# Reading a binding site: nanobody replacements against a cupin-domain protein

A tryptophan is the most distinctive residue of this site. It sits on a strand of the target with phenylalanine, tyrosine, isoleucine and leucine side chains nearby, and this greasy strip is bordered by acidic residues, a lysine and flexible loops. A binder has to satisfy both characters at once. The target is the (S)-ureidoglycine aminohydrolase cupin domain-containing protein from Alphaproteobacteria; the cupin fold is a small barrel of β-strands. The binder is a nanobody, a single antibody domain that makes most of its contacts through three loops, CDR1, CDR2 and CDR3.

Structures and outcomes alike were computed, not measured, so every binding effect below is a prediction read from modelled complexes.

Target sequence: MATPSIVSFDSVSPEREESLPAAEKLISGTPHQLTENIYEGASGKFFTGFWSSDIGKWHVNYDGEEEFCHILEGEIILTSTEGEAQEFRAGDRFVVPAGFTGTWETVVPCKKLYVISLVG

Starting nanobody sequence: QVQLVESGGGLVQSGDSLRLSCTASGRTFGVIRMGWYRQAPGKRRELVADILGVDIPKYADSVKGRFTISRDNTKDTVYLQMNSLKPEDTAVYYCNAVTLHGTSEYWGKGTQVTVSS

Modelled complex:
């Protein structure tokens, strides 16, 4: 079998998806989101690309998703359902582990590079 | 924008089988979870089964061992094989899909399953 080709982000014309959090998850604001899906692995369990959000706050549940985030622009706050909050801004890198439940708040319009793995 | 279209519902007798299917169309990249919920008249909508990726299923206790969920690796289609149907399974069955980042959730219009005794 031939070796699969390396995928450069620069060589991809990504599908772009505009979205909003589901109404039942939205807490405040009108956080328009844009997802630029660069790569999905052959297994269907690995995803990477860019995501951005306007100011707003919504409930998140990482049921079966594990996400590496590199914040490129802006500021966000992640708060667990137990009330523990962490703030991240441009240059910060973090992981949201599978099972995390809480809120994402975009405080300054943000953009991130993401890598998501599905875990089961 | 993801559209979900269900098929396979109908009227059957207790003990019969049915196979539901749901096809996602539109911008389907990043649909990480698909599944089935059901709602009987006067009851809350409840999870029946869902599948994360293509191979991580989850089932409600009431259907374990009788229902099987699967997802086509090359298509945005999810199936629910419903065996040993009981009158208690009578409901409208709704397809559900969730995209990356957990912020977008889509629902089908539903398909009726009626199980007579």

Residues are numbered sequentially along each chain, not by an antibody scheme. The tryptophan is the target's Trp51. In the starting model, the binder's Leu100 and His101 (CDR3) covered the greasy strip, along with Ile32 (CDR1). Arg33 (CDR1) and Lys58 (CDR2) paired with the target's Asp63, and Asp55 (CDR2) paired with its Lys45. Each step below was tried on the best design so far, called the parent; the starting design was the first.

## Step 1: glycine 102 to asparagine

The predicted affinity conferred by glycine 102 to asparagine, in CDR3, about equalled that of the parent. Gly102 had used its backbone to hydrogen-bond the target's Lys25. Asn102 kept that bond, and its side chain added one to the backbone of the target's Asn61. Elsewhere, the binder's Lys75 gained a salt bridge with the target's Glu40, while Tyr106 lost its hydrogen bond to Glu17. Gains and losses may simply have offset each other. The parent stayed as it was.

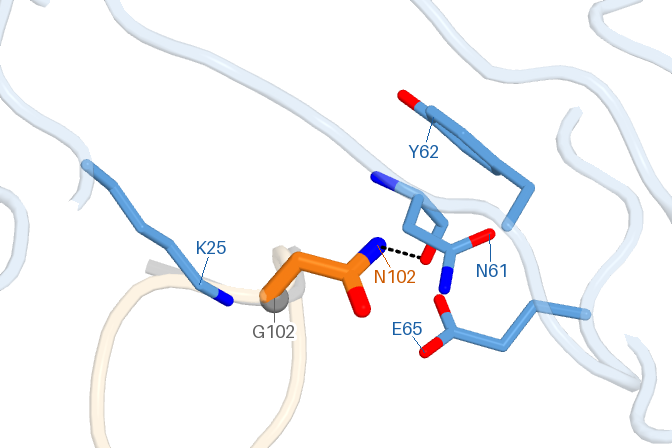
Close-up of glycine 102 to asparagine, with the old side chain in gray, the new one in orange and the target's Lys25, Asn61, Tyr62 and Glu65 in blue. These views use one predicted model apiece and draw its polar contacts as dashes; some don't hold up in repeat predictions, and the text doesn't count them.

## Step 2: valine 54 to proline

Given valine 54 to proline, in CDR2, the model expected improved binding. Val54 had made no lasting contact with the target, whereas Pro54 rested against the target's Lys45. The binder's Lys75 also gained a salt bridge with Glu40 of the target. Proline is more rigid than valine, which may have helped the loop hold its place, though the contacts cannot prove it. This design became the new parent.

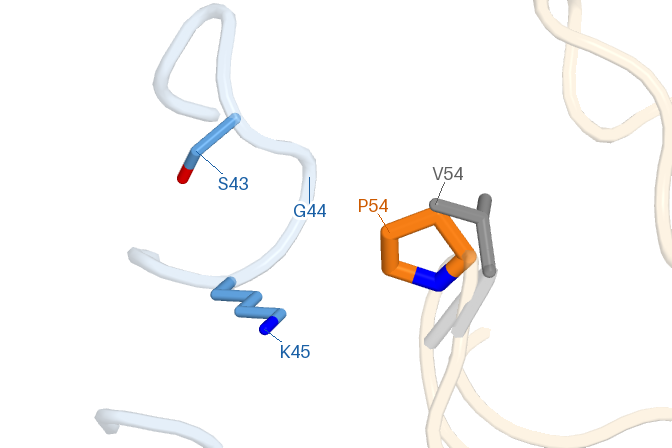
Close-up of valine 54 to proline, with the target's Ser43, Gly44 and Lys45 drawn.

## Step 3: histidine 101 to methionine

Computed against the parent, histidine 101 to methionine, in CDR3, came out positive for binding. His101 had lain against the target's Trp51 and Tyr114. Met101 kept both, reached Ile116 as well, and made a backbone hydrogen bond to the target's Glu65. The price was paid elsewhere: the binder's Arg27 lost its contact with Glu15, and Thr103 lost Pro21 and its hydrogen bond to Gln33. An apolar side chain probably suits this aromatic, greasy patch better than a polar ring. The methionine was carried forward.

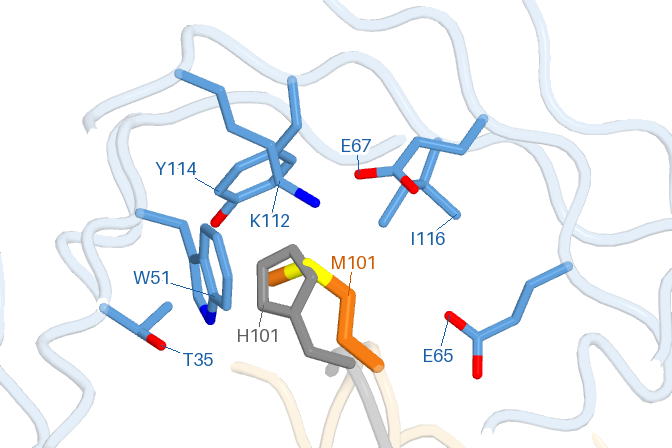
Close-up of histidine 101 to methionine, with the target's Thr35, Trp51, Glu65, Glu67, Lys112, Tyr114 and Ile116 drawn.

## Step 4: proline 54 to arginine with isoleucine 56 to tyrosine

It was through proline 54 to arginine and isoleucine 56 to tyrosine, both in CDR2, that the binder was modified, and its predicted affinity held roughly steady. Arg54 gave up proline's contact with the target's Lys45, perhaps because the two positive charges repel. Tyr56 covered more than Ile56 had, touching Lys45 and Val119 as well as Gly120, and the binder's Asp55 also lay against Lys45. The pair was tested together, so neither effect can be separated. The parent was kept.

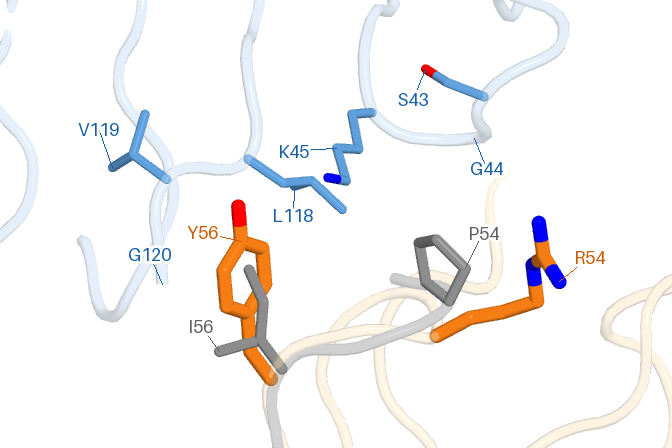
Close-up of isoleucine 56 to tyrosine and proline 54 to arginine, with the target's Ser43, Gly44, Lys45, Leu118, Val119 and Gly120 drawn.

## Step 5: arginine 33 to leucine

The predicted affinity conferred by arginine 33 to leucine, in CDR1, trailed that of the parent. Arg33 had formed a salt bridge with the target's Asp63 and a hydrogen bond to that residue's backbone. Leu33 had no lasting contact, and the binder's Ser104 lost its hydrogen bond to the target's Glu17. Leucine carries no charge to answer the aspartate, which likely explains much of the loss. Arg33 remained in the parent.

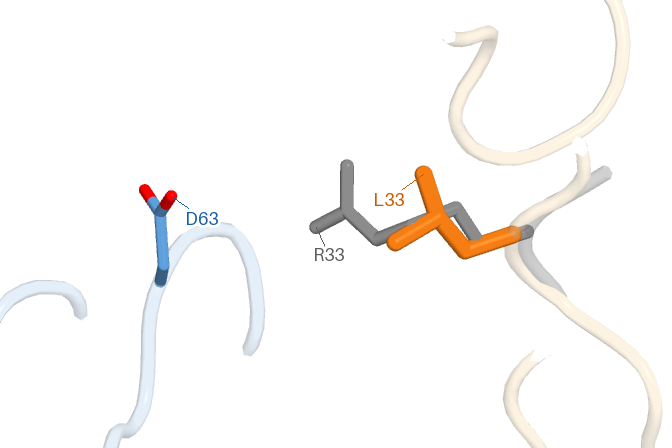
Close-up of arginine 33 to leucine, with the target's Asp63 drawn.

## Step 6: phenylalanine 29 to serine

Given phenylalanine 29 to serine, in CDR1, the model expected binding that was essentially unaltered. Phe29 had lain across the target's Asn37, Tyr39 and Glu40; the much smaller Ser29 only grazed Asn37. The binder's Arg27 regained contact with the target's Glu15. The ring's contacts were evidently worth little in the model, perhaps because two of its three neighbours are polar or charged. The replacement was not adopted.

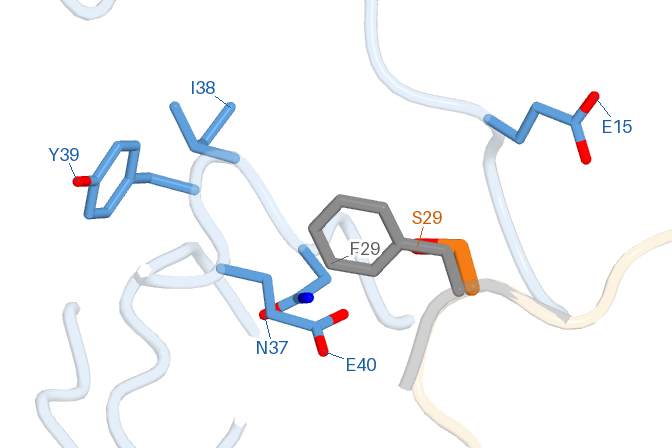
Close-up of phenylalanine 29 to serine, with the target's Glu15, Asn37, Ile38, Tyr39 and Glu40 drawn.

## Step 7: tyrosine 106 to aspartate

Computed against the parent, tyrosine 106 to aspartate, in CDR3, came out flat for binding. In this parent, Tyr106 made only a glancing contact with the target's Glu17. Asp106 made none that lasted, and the binder's Ser104 lost its hydrogen bond to the same glutamate. An acid near an acid might have been expected to hurt, but with so little contact to begin with, there was probably little to lose. Tyr106 stayed.

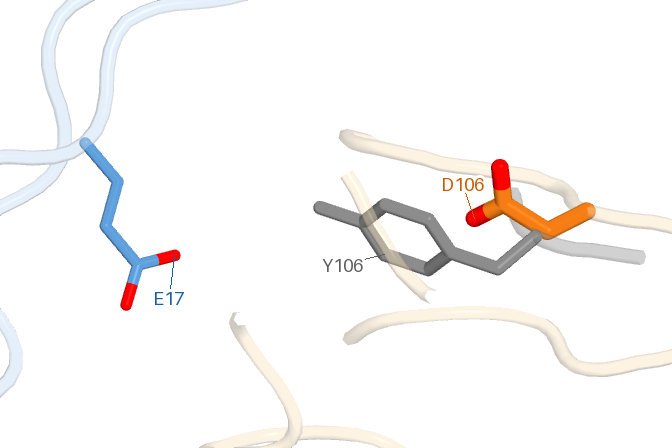
Close-up of tyrosine 106 to aspartate, with the target's Glu17 drawn.

## Step 8: isoleucine 32 to arginine with leucine 100 to valine

It was through isoleucine 32 to arginine, in CDR1, and leucine 100 to valine, in CDR3, that the binder was modified, and its predicted affinity fell a long way. Arg32 still touched the target's Phe47, Glu65 and Leu118, and even gained a salt bridge with Glu65. Val100 kept Phe47 but lost Tyr114 and Ile116. A charge placed among greasy residues and a shortened side chain could each have contributed; the paired test cannot divide the blame. Neither was carried forward.

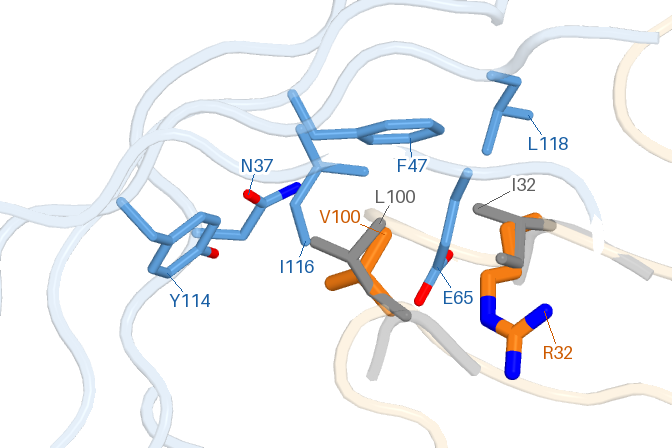
Close-up of isoleucine 32 to arginine and leucine 100 to valine, with the target's Asn37, Phe47, Glu65, Tyr114, Ile116 and Leu118 drawn.

## Step 9: leucine 52 to tyrosine

The predicted affinity conferred by leucine 52 to tyrosine, in CDR2, trailed that of the parent by a wide margin. Leu52 had nestled against the target's Gly64 and Leu118. Tyr52 touched Asp63 and Gly64 but lost Leu118. The damage spread: the binder's Arg33 lost both its salt bridge and its hydrogen bond to Asp63, and Ile32 lost Glu65. The larger, more polar tyrosine probably did not fit the space leucine had filled. Leu52 was retained.

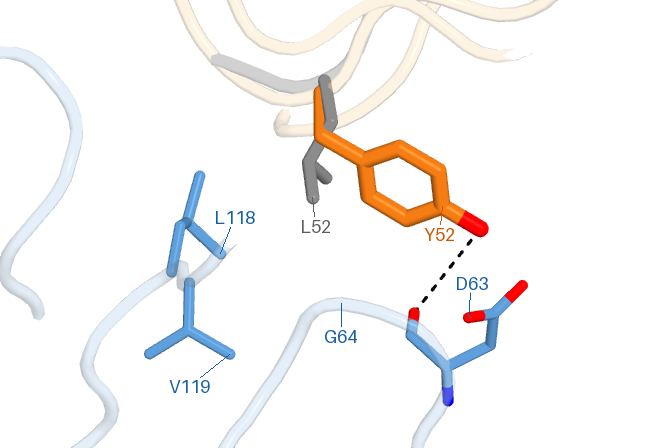
Close-up of leucine 52 to tyrosine, with the target's Asp63, Gly64, Leu118 and Val119 drawn.

## Step 10: phenylalanine 29 to lysine

Given phenylalanine 29 to lysine, in CDR1, the model expected binding that was much the same. Phe29's contacts with the target's Asn37, Tyr39 and Glu40 shrank to a light brush of Lys29 against Glu40. Opposite charges were close here, yet no salt bridge was modelled, which may be why the swap brought no benefit. As with serine, losing the ring cost little. The parent was unchanged.

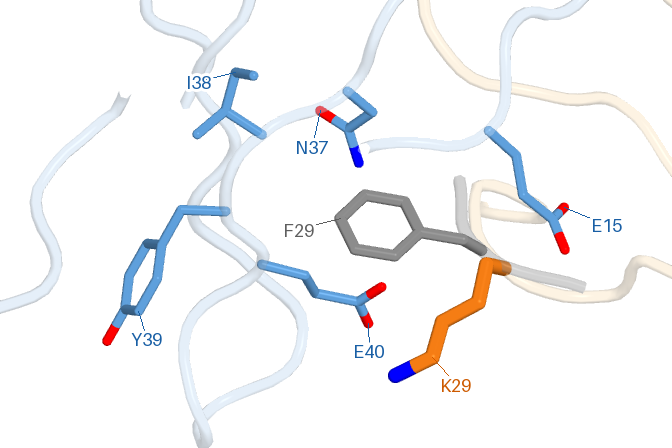
Close-up of phenylalanine 29 to lysine, with the target's Glu15, Asn37, Ile38, Tyr39 and Glu40 drawn.

## Step 11: leucine 52 to isoleucine

Computed against the parent, leucine 52 to isoleucine, in CDR2, came out negative for binding. Ile52 kept the target's Leu118 but lost Gly64, while the binder's Arg27 picked up Glu15. Leucine and isoleucine are equally greasy and equal in size, so the difference probably lies in where the side chain branches. After tyrosine, this was a second sign that the position is particular about shape. Leu52 stayed.

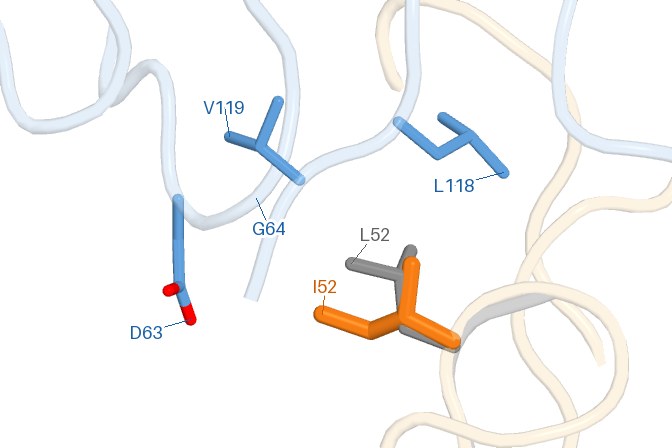
Close-up of leucine 52 to isoleucine, with the target's Asp63, Gly64, Leu118 and Val119 drawn.

## Step 12: phenylalanine 29 to serine with proline 54 to valine

It was through phenylalanine 29 to serine, in CDR1, and proline 54 to valine, in CDR2, that the binder was modified, and its predicted affinity fell. Ser29 only skimmed the target's Asn37 and Glu40. Val54 gave up Lys45 for a slight touch on Ser43, and the binder's Arg27 gained Glu15. Serine 29 alone had been level on this same parent, so suspicion falls on the loss of proline, although the two changes could also have acted jointly. Both were dropped.

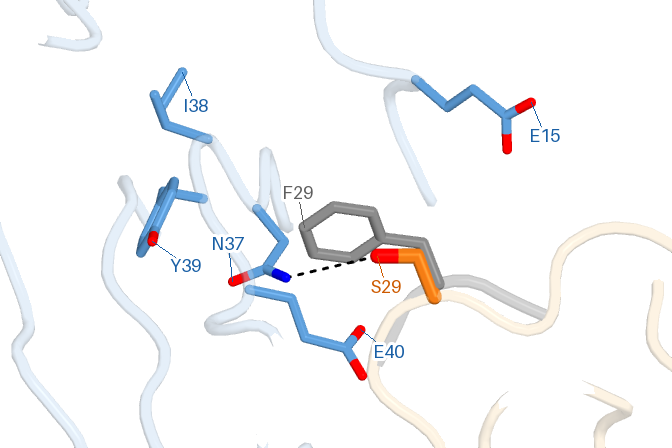
Close-up of phenylalanine 29 to serine, from the design that also carried proline 54 to valine, with the target's Glu15, Asn37, Ile38, Tyr39 and Glu40 drawn.

## Step 13: glycine 53 to asparagine

The predicted affinity conferred by glycine 53 to asparagine, in CDR2, trailed that of the parent. Gly53 had only lightly met the target's Gly44 and Leu118. Asn53 looked busier, with a side-chain hydrogen bond to Gly44's backbone and firmer contact with Leu118. The binder's Arg27 and Gly30 also gained contacts, with Glu15 and Glu40. But the binder's Asp55 lost its salt bridge with the target's Lys45, and the added bulk of a side chain may have caused that. Gly53 was kept.

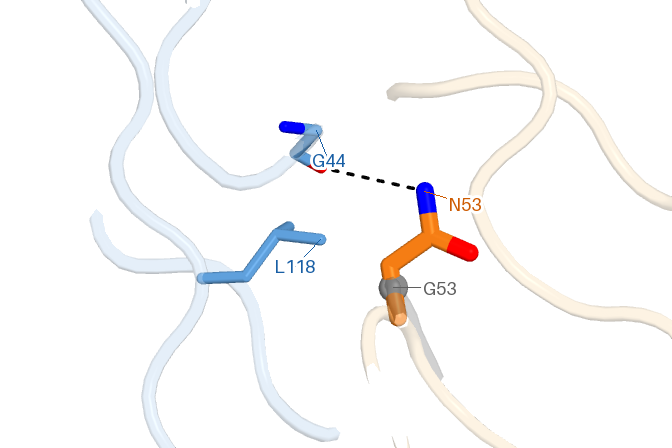
Close-up of glycine 53 to asparagine, with the target's Gly44 and Leu118 drawn.

## Step 14: leucine 100 to proline

Given leucine 100 to proline, in CDR3, the model expected diminished binding. Leu100 had covered the target's Phe47, Tyr114 and Ile116; Pro100 made only faint contact with Glu65 and Ile116. The binder's Phe29 also lost Glu40, and its Ser104 lost the hydrogen bond to Glu17. The smaller proline probably leaves the greasy strip poorly covered. Leu100 remained.

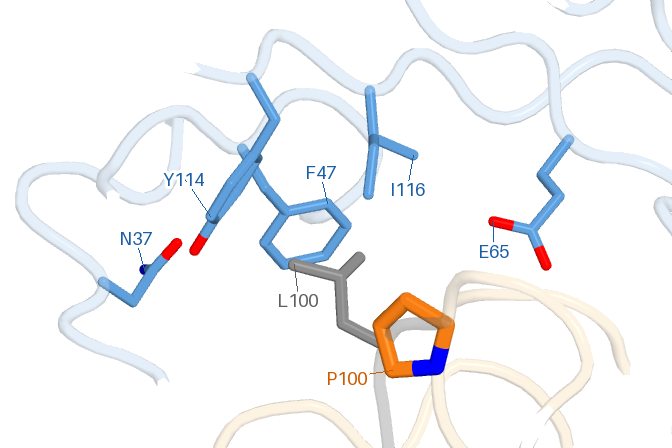
Close-up of leucine 100 to proline, with the target's Asn37, Phe47, Glu65, Tyr114 and Ile116 drawn.

## Step 15: phenylalanine 29 to tyrosine

Computed against the parent, phenylalanine 29 to tyrosine, in CDR1, came out flat for binding. Tyr29 kept an aromatic ring but merely brushed the target's Glu40, while the binder's Arg27 gained Glu15. With serine, lysine and tyrosine all level, the model seemed largely indifferent to this position. Phe29 stayed.

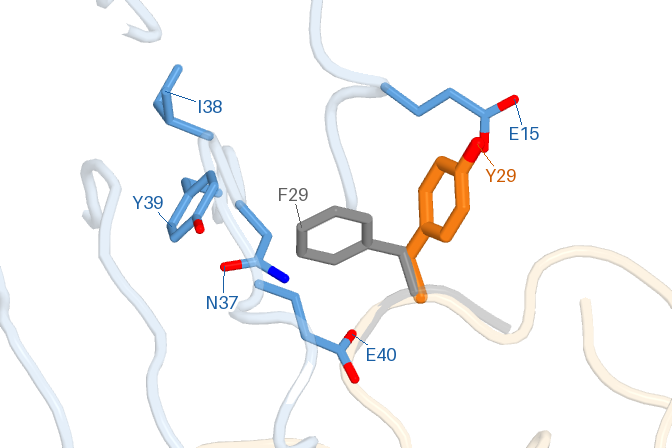
Close-up of phenylalanine 29 to tyrosine, with the target's Glu15, Asn37, Ile38, Tyr39 and Glu40 drawn.

## Step 16: glycine 30 to leucine with isoleucine 32 to valine

It was through glycine 30 to leucine and isoleucine 32 to valine, both in CDR1, that the binder was modified, and its predicted affinity rose. Gly30 had scarcely met the target; Leu30 settled against Glu17 and Asn37. Val32 kept Phe47 and Leu118 but released Glu65. The binder's Ile56 gained Lys45 and Leu118, while Phe29 lost Asn37 and Glu40 and Ser104 lost its bond to Glu17. The new greasy contact at position 30 may have helped, but the pair must share the credit. Both changes entered the new parent.

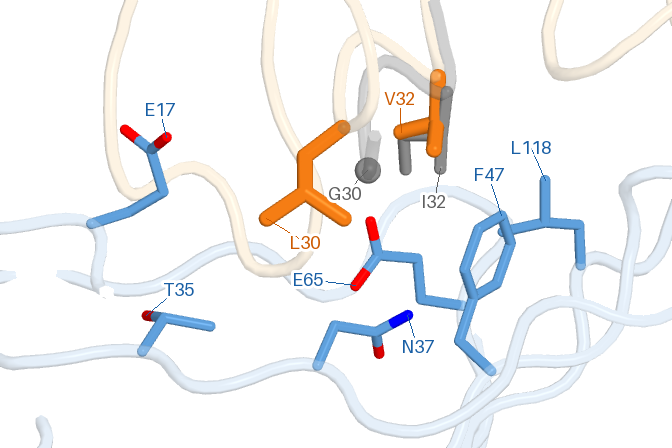
Close-up of isoleucine 32 to valine and glycine 30 to leucine, with the target's Glu17, Thr35, Asn37, Phe47, Glu65 and Leu118 drawn.

## Step 17: proline 54 to tyrosine with isoleucine 56 to glutamate

The predicted affinity conferred by proline 54 to tyrosine and isoleucine 56 to glutamate, both in CDR2, trailed that of the parent by a wide margin. Tyr54 hydrogen-bonded the target's Glu40, paired backbone to backbone with Ser43, and lay against Ser43 and Gly44. Glu56 gained a salt bridge with Lys45 but gave up Ile56's apolar contacts with Leu118, Val119 and Gly120. Putting a charge where a greasy side chain had been is a plausible cause, though the two effects were not separated. The parent stood.

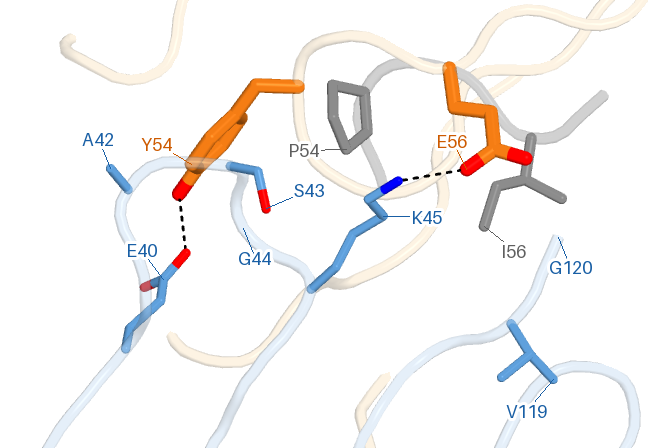
Close-up of isoleucine 56 to glutamate and proline 54 to tyrosine, with the target's Glu40, Ala42, Ser43, Gly44, Lys45, Val119 and Gly120 drawn.

## Step 18: glycine 53 to phenylalanine

Given glycine 53 to phenylalanine, in CDR2, the model expected strongly diminished binding. Phe53 gained almost nothing, only a faint touch on the target's Leu118. Meanwhile the binder's Asp55 lost its salt bridge with Lys45, and Ile56 lost Lys45 and Leu118. As with asparagine, a side chain here probably crowds its neighbours, and the bulkier one was predicted to cost more. Gly53 stayed.

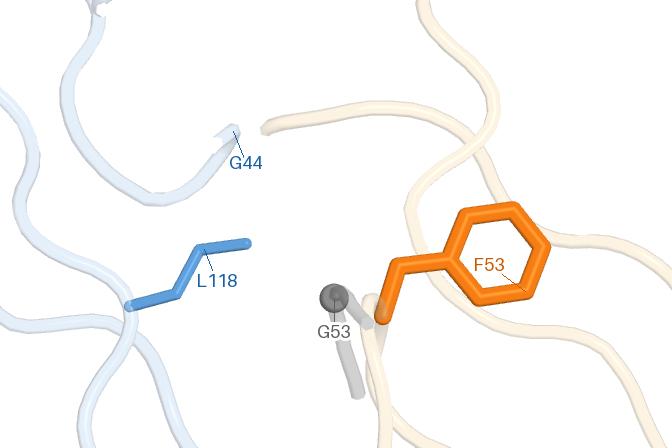
Close-up of glycine 53 to phenylalanine, with the target's Gly44 and Leu118 drawn.

## The final design

The last parent, from step 16, was the best overall. It carried four replacements: valine 54 to proline, histidine 101 to methionine, glycine 30 to leucine and isoleucine 32 to valine. It was predicted to bind far better than the starting design, and its modelled interface was a confident one. In it, the binder's Arg27 formed salt bridges with the target's Glu15 and Glu17, and Phe29 lay against the same two residues.

Final nanobody sequence: QVQLVESGGGLVQSGDSLRLSCTASGRTFLVVRMGWYRQAPGKRRELVADILGPDIPKYADSVKGRFTISRDNTKDTVYLQMNSLKPEDTAVYYCNAVTLMGTSEYWGKGTQVTVSS

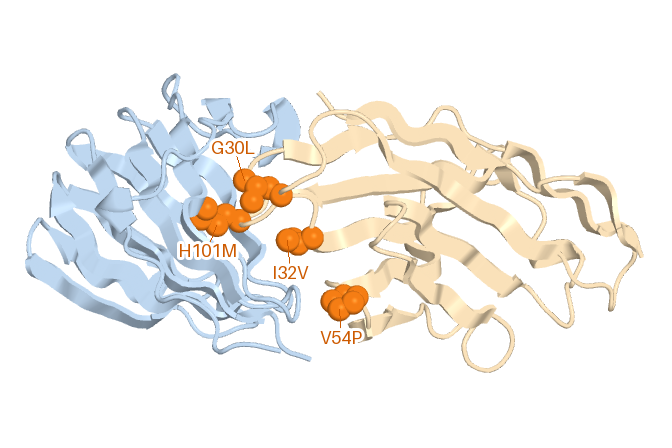
The whole final complex, with the target in pale blue, the binder in pale orange and the side chains that differ from the start shown as orange spheres.

## What this target wants from a binder

The predictions favor greasy side chains over the strip formed by the target's Phe47, Trp51, Tyr114, Ile116 and Leu118. Binder position 101 favored methionine over histidine. Position 100 favored leucine: proline was worse, and valine appeared only in a poor pair. Position 52 favored leucine specifically, since both isoleucine and tyrosine lost ground. At position 32, valine did well alongside leucine 30, and arginine did badly alongside valine 100, so an apolar residue looks the safer choice.

Around the strip, charges need partners. Arg33 against the target's Asp63 is the best supported, because leucine there was predicted to weaken binding. Asp55 opposite Lys45 was lost in both poor variants of position 53, which favors leaving that glycine bare. Proline suited position 54 better than valine, while position 56 tolerated tyrosine in one pair and fared badly with glutamate in another.

The things to avoid are bulk at position 53, a changed shape at position 52, and, more tentatively, charges set into the greasy strip. New contacts alone are a poor guide: several replacements gained hydrogen bonds or salt bridges and were still predicted to bind worse. Positions 29, 102 and 106 had little effect in the variants tried, which may leave them free for other needs. One untested weakness remains: the binder's Glu105 sits near the target's Glu24, where like charges would be expected to repel.